The target was the regulatory protein RecX from Bacteroidales.

Target sequence: MDEKEALQRLTLLCSQSEHCESEMLEKMRRWEIADDAQARIMVTLIEERYIDHNRYCRGFIHDKMEYNHWGRRKIEQALWMKGIEKRVSTPLFDEIDEDRWTDILRPLIRQKRKSVKGRNDYEINQKLLRFALGRGFSFAEARECIGDVDDVEEDW

Starting minibinder: MSRAERIARMATISLYMKLLRRLLKSAKEKGLSPESLEVIAILIAKIIRLLSGDGDDPGPPDPDPDPPPPPPAPRRARRIRRRRRRRQ

Here is the predicted structure of the unmutated complex.
Amino acid sequence: MDEKEALQRLTLLCSQSEHCESEMLEKMRRWEIADDAQARIMVTLIEERYIDHNRYCRGFIHDKMEYNHWGRRKIEQALWMKGIEKRVSTPLFDEIDEDRWTDILRPLIRQKRKSVKGRNDYEINQKLLRFALGRGFSFAEARECIGDVDDVEEDW
Amino acid sequence: MSRAERIARMATISLYMKLLRRLLKSAKEKGLSPESLEVIAILIAKIIRLLSGDGDDPGPPDPDPDPPPPPPAPRRARRIRRRRRRRQ
């Protein structure tokens, strides 16, 4: 596959959905595109706005919060694994009201509490804490939401 | 320049810096070719332009009329469907 064909295929992929730099570089590596050609292609994709990590991160953060119900830490880790530096993602997280994280977590804790088993409230709350931390929420967020659900569990 | 524009510009600089770093590492390991040197020079020029002169630039227009569509939500569902078909 030559450089022109690779660029054409990658622009098509990017027109269909958002992609990050690491995804494009991985495809070009598997296609055995030379390193200089890979860089030329990436410059073109960036200049023509097919690749834009600000736009990618905004969409990724929104999707993980809304559809996967992840906390900040888990989303940050996923972006880091994609090769996106924290200086790109941190300002975007800083735009998010702290209430949004607890608003996502509270229904999860409420539903999880219905299924978790324990001998006493302490054991149940420790399991809820581990659940929340595992989804990327902070200790403070978890403790707040666990306390809120204890106050309103009349709904079973 | 607005805060949103500064954040977006930093994301672009970060991309070019990563590409430059990757090319320099490749050149250190495999030797510097004229083709690689040309791209290195292009990347440096783009980074300098973004860092030095573009604060008062009217700038490229705000980049949206149409971002690419969001990725399809159920990527795991598609993988599960392919595996089930193979095992039938």
């Amino acid at each position: 596959m030559d450089e022109k064909e690779a660029l054409q295929r990658l622009t098509l992929l990017c027109s269909q959905s958002e992609h990050c730099e690491s995804e494009m570089l991985e495809k070009m590596r598997r296609w055995e595109i030379a390193d200089d050609a890979q860089a030329r292609i990436m410059v073109t994709l960036i200049e023509e706005r097919y690749i834009d990590h600000n736009r990618y991160c905004r969409g990724f953060i929104h999707d993980k919060m809304e559809y996967n119900h992840w906390g900040r830490r888990k989303i940050e880790q996923a972006l880091w694994m994609k090769g996106i530096e924290k200086r790109v993602s941190t300002p975007l997280f800083d735009e998010i009201d702290e209430d949004r994280w607890t608003d996502i977590l509270r229904p999860l804790i409420r539903q999880k509490r219905k299924s978790v088993k324990g001998r006493n409230d302490y054991e149940i709350n420790q399991k809820l804490l581990r659940f929340a931390l595992g989804r990327g929420f902070s200790f403070a967020e978890a403790r707040e939401c666990i306390g809120d659900v204890d106050d309103v569990e009349e709904d079973w | 320049m607005s805060r949103a524009e500064r954040i977006a510009r930093m994301a672009t600089i970060s991309l070019y810096m990563k590409l430059l770093r990757r090319l320099l590492k490749s050149a250190k390991e495999k030797g510097l070719s004229p083709e690689s040197l040309e791209v290195i020079a292009i990347l440096i020029a783009k980074i300098i332009r973004l860092l030095s002169g573009d604060g008062d630039d009217p700038g490229p227009p705000d980049p949206d009329p149409d971002p690419p569509p969001p990725p399809p939500a159920p990527r795991r569902a598609r993988r599960i469907r392919r595996r089930r078909r193979r095992r039938q």

All structures and binding effects described here were predicted by computation, and none was measured.

The first variant, S14I+R22T, was a poorer predicted binder than the starting design, which remained the template, meaning the best design so far. In the binder's first helix, S14 had hydrogen-bonded to target E85, whereas isoleucine could only rest against E85 and R87. Binder R22 had lain against target L25 and hydrogen-bonded to Q38, but the short threonine found no lasting partner. The binder also shifted, drawing its A11 off target H53. Either change could have been responsible.

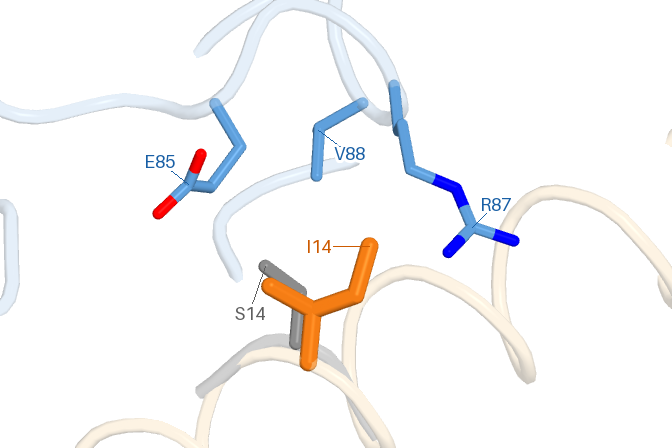
S14I beside target E85, R87 and V88, with the old side chain in gray, the new one in orange and target residues in blue. Only one of the repeated predictions is pictured each time, with dashes for its possible hydrogen bonds; some don't hold up in repeat predictions, and the text doesn't count them.

With A11V+V39E, the modelled interaction got far weaker. Binder A11 had nestled among target H53, N54 and V88, while V39, on the binder's second helix, had leaned on target A39 and R40. The variant could not be placed reliably, so crowding by the branched valine and a poorly accommodated charge were only possible explanations.

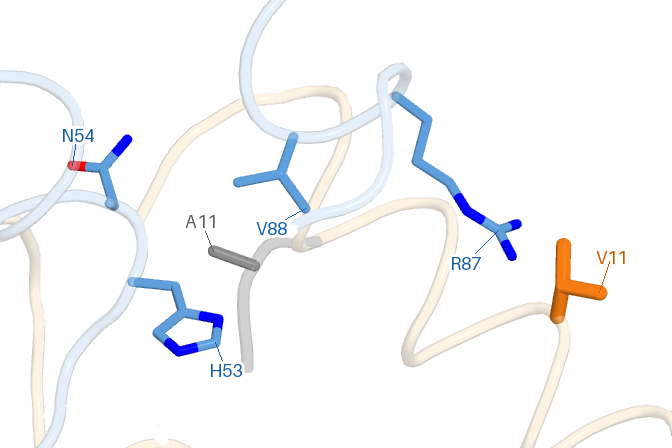
A11V laid onto the template's pose, with target H53, N54, R87 and V88.

P68R made no appreciable difference in silico. The proline, in a binder loop, had no stable contact with the target, and the arginine only grazed target Y50. A shift brought binder A77 against target Y67 without evident benefit, and the change was not kept.

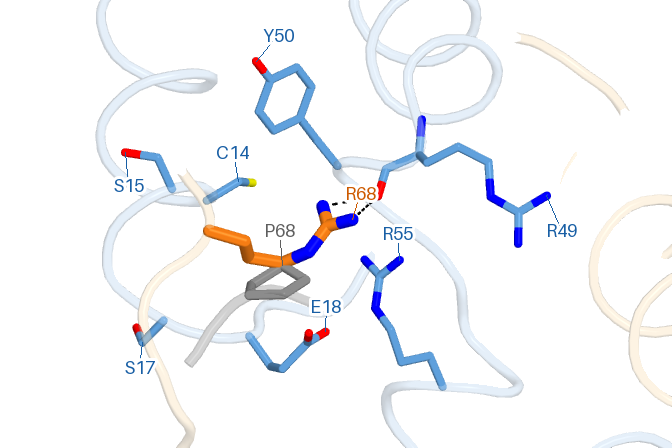
P68R with target C14, S15, S17, E18, R49, Y50 and R55.

L19R was computed to be highly unfavorable. Binder L19, in the first helix, had made a hydrophobic contact with target M42, and with arginine there, no trustworthy arrangement of the complex emerged. A long, charged side chain probably could not be buried against this nonpolar surface without a partner to replace the water it shed.

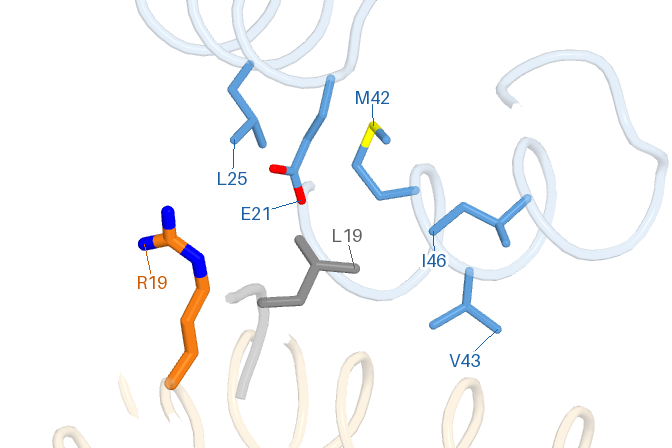
L19R superimposed on the template's pose, among target E21, L25, M42, V43 and I46.

L23Y+L43V underperformed the template in silico by a wide margin. Binder L23 had sat against target D35 and A39, while the larger tyrosine met D36 and A39 in a different binding arrangement. On the second helix, binder L43 had reached target V43, a contact the shorter valine lost. Added bulk at one site, lost reach at the other, or both may have spoiled the fit.

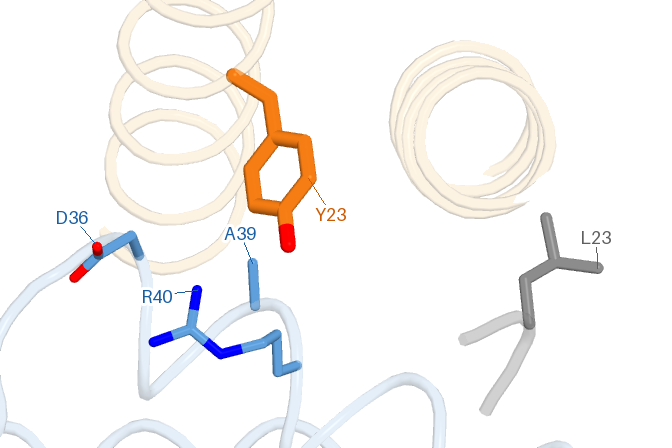
L23Y with target D36, A39 and R40, the old binder laid onto the new pose.

T12I left predicted binding about where it was. In the first helix, binder T12 had only brushed target I46, and isoleucine made a fuller hydrophobic contact. As the binder shifted, its K18 also came against target E85, but its A8 left target N54 and its A11 left target H53 and N54. Gains and losses may have cancelled, and the template stayed the same.

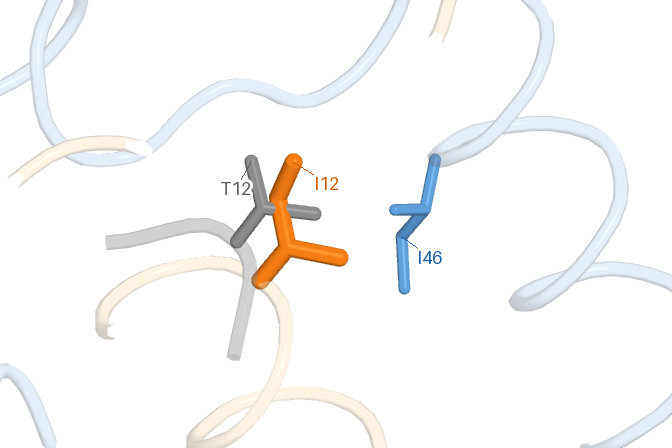
T12I next to target I46.

R22M gave a better predicted binder and became the template. The arginine's hydrogen bond to target Q38 disappeared, but methionine kept the contact with target L25 and added D35 and A39. The binder's first helix resettled, with K18 and L19 reaching target L25 and L19 also meeting target A39, although binder A8 and A11 lost their hold around target H53 and N54. A flexible, nonpolar side chain seemed to suit the patch at target L25 and A39, which the threonine tried earlier was probably too short to cover.

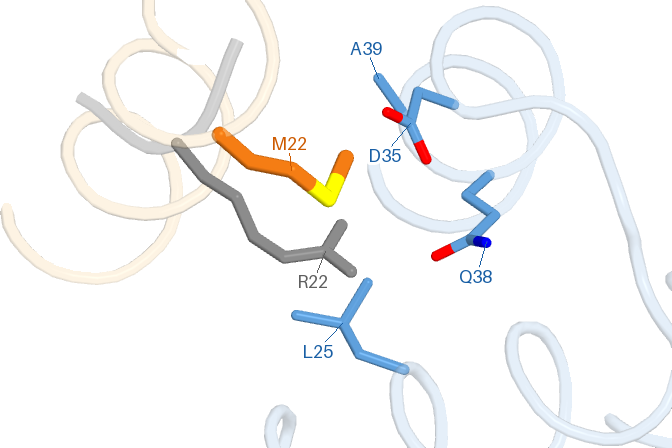
R22M with target L25, D35, Q38 and A39.

On that template, L15M+K18T made the modelled interaction stronger, and both changes were carried forward. Like the leucine before it, binder M15 touched target E21, I46 and H53, but it exchanged I51 for D52. Binder K18 had by then been lying against target E21 and L25, and threonine kept only E21. Farther along the same helix, binder A8 regained target N54, and binder A11 regained target H53 and N54. The pliable methionine or the smaller threonine may have let the helix seat more evenly, but neither was tested alone.

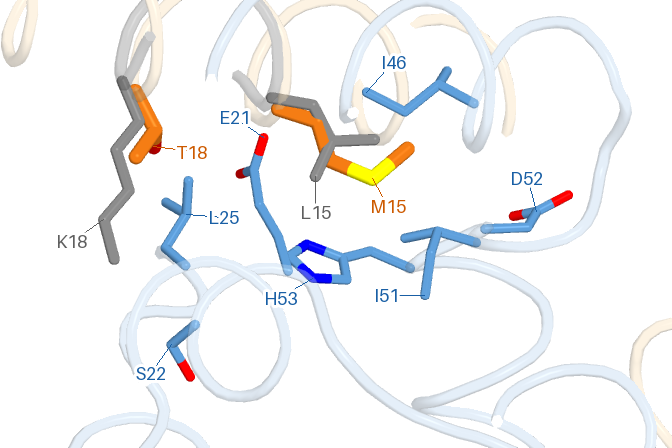
L15M+K18T with target E21, S22, L25, I46, I51, D52 and H53.

E35D+R78K was computed to be roughly neutral and was not retained. Binder E35, in the second helix, had rested against target D36, and aspartate put its negative charge close to that same acidic residue. Any repulsion apparently cost little. Binder position 78, in a loop, had no persistent target contact as either arginine or lysine.

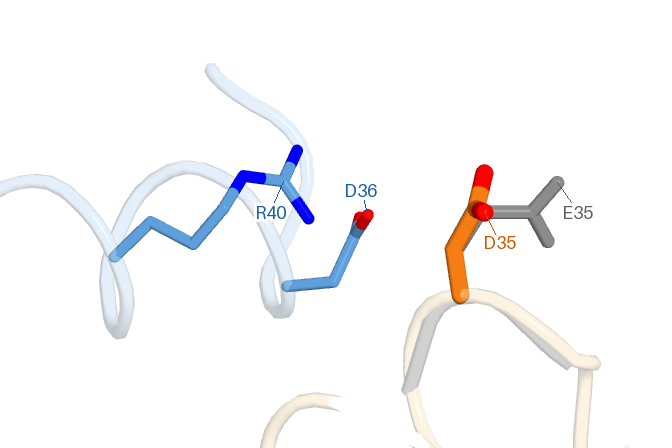
E35D near target D36 and R40.

A8K+S36T performed much like the template in silico and did not replace it. Lysine at binder position 8 lay against target N54 as alanine had, and threonine at binder position 36, like serine, only skimmed target D36. The binder shifted, losing the salt bridge from its R3 to target E95, along with contacts from its E35 to target D36 and its V39 to target A39. The contacts did not explain why those losses were tolerated.

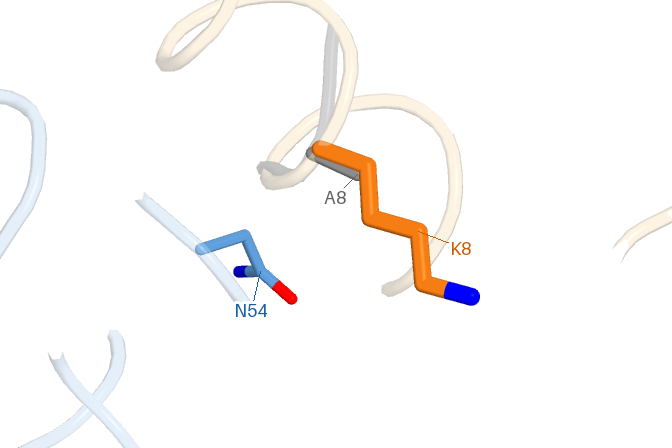
A8K beside target N54.

Y16V+S36E was a much poorer predicted binder. Binder Y16, in the first helix, had covered target V43 and I46, while binder S36 had sat at the fringe of target D36. No reliable placement was found for the variant. Valine may have been too small to stand in for the aromatic ring, and glutamate may have been repelled by target D36, but the two effects could not be separated.

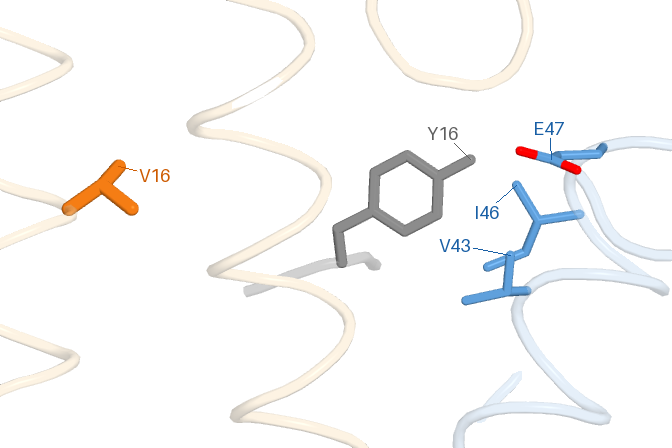
Y16V overlaid on the template's pose, with target V43, I46 and E47.

After D62P, the modelled interaction was essentially unchanged, and the template stood. This binder loop position did not engage the target steadily before or after, which probably explained why removing a charge and stiffening the backbone mattered so little.

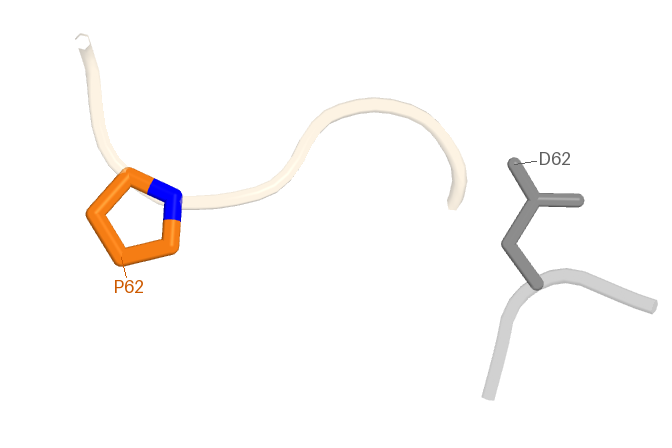
D62P with the old binder laid onto the new pose and no target residue near enough to draw.

V39E+G55P was computed to be strongly unfavorable. Binder V39 had been in contact with target A39 and R40, whereas G55, in a binder loop, had no regular partner. The resulting complex was too uncertain to read contacts from. Suspicion fell on the glutamate, shared with A11V+V39E, although replacing a flexible glycine with proline could also have contributed.

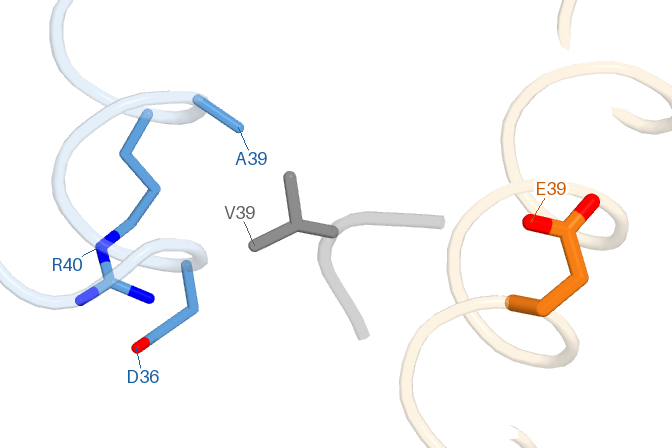
V39E from V39E+G55P, laid onto the template's pose, with target D36, A39 and R40.

V39E alone also underperformed greatly in silico, so this change needed no companion to do harm. The binder adopted a different arrangement, with its E39 away from target A39 and R40, against target I46 and close to the like-charged target E21. Plausibly, a negative charge was hard to accommodate at the original site, near target D36.

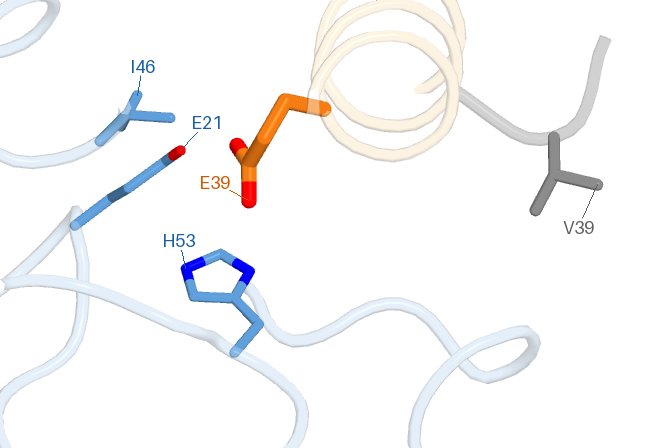
V39E with target E21, I46 and H53, the old binder superimposed on the new pose.

S36K+V39E was about as good a predicted binder as the template, which was kept. This time binder E39 lay against target D36 and R40 and formed a salt bridge with R40. Binder K30 gained a salt bridge to target D35, while binder Y16 lost target V43 and binder L19 lost target A39. Comparison with V39E alone showed that S36K offset the large penalty, even though the lysine, like the serine, hardly reached target D36. Its positive charge, about one helical turn from E39, may have eased repulsion among the nearby acidic groups.

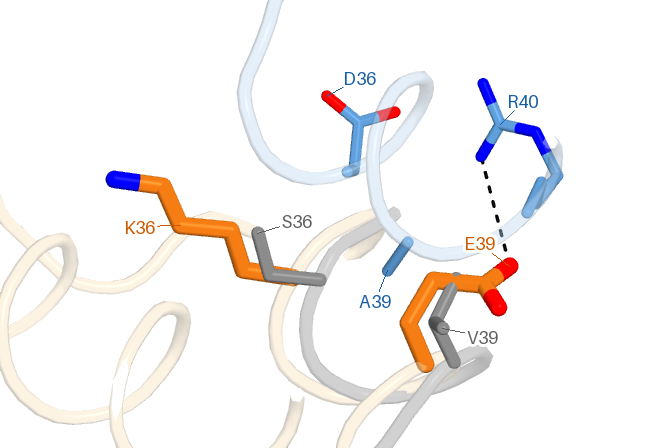
S36K+V39E with target D36, A39 and R40.

The best design overall carried L15M+K18T+R22M. It was a better predicted binder than the starting design, and its interface was modelled with confidence.

Final sequence: MSRAERIARMATISMYMTLLRMLLKSAKEKGLSPESLEVIAILIAKIIRLLSGDGDDPGPPDPDPDPPPPPPAPRRARRIRRRRRRRQ

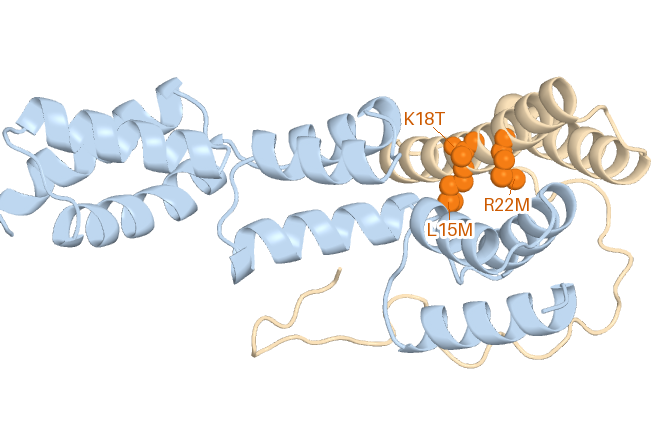
The whole final complex, with the target in pale blue, the binder in pale orange and the side chains of L15M+K18T+R22M as orange spheres.

Taken together, the predictions favored a binder whose first helix laid a largely nonpolar face along RecX. Binder M15 and Y16 covered the area around target I46, while L19, M22 and L23 covered the patch formed by target L25, A39 and M42. The clearest preferences were for leucine over arginine at binder position 19 and methionine over arginine at 22, with M15 and T18 supported as a pair. A small residue at binder position 11 and an aromatic one at 16 looked prudent, though they were altered only in combination with other changes.

Around that core, the favored design kept polar partners for acidic residues: binder S14 and R21 for target E85, S26 for target D35, and K46 for target E47. On the second helix, the predictions favored keeping valine at position 39, tolerating glutamate only alongside lysine at 36. The loop changes offered no computed gain. What the predictions argued against most strongly was a positive charge at binder position 19, an uncompensated negative charge at 39, and combinations that resized closely fitted side chains, such as L23Y+L43V.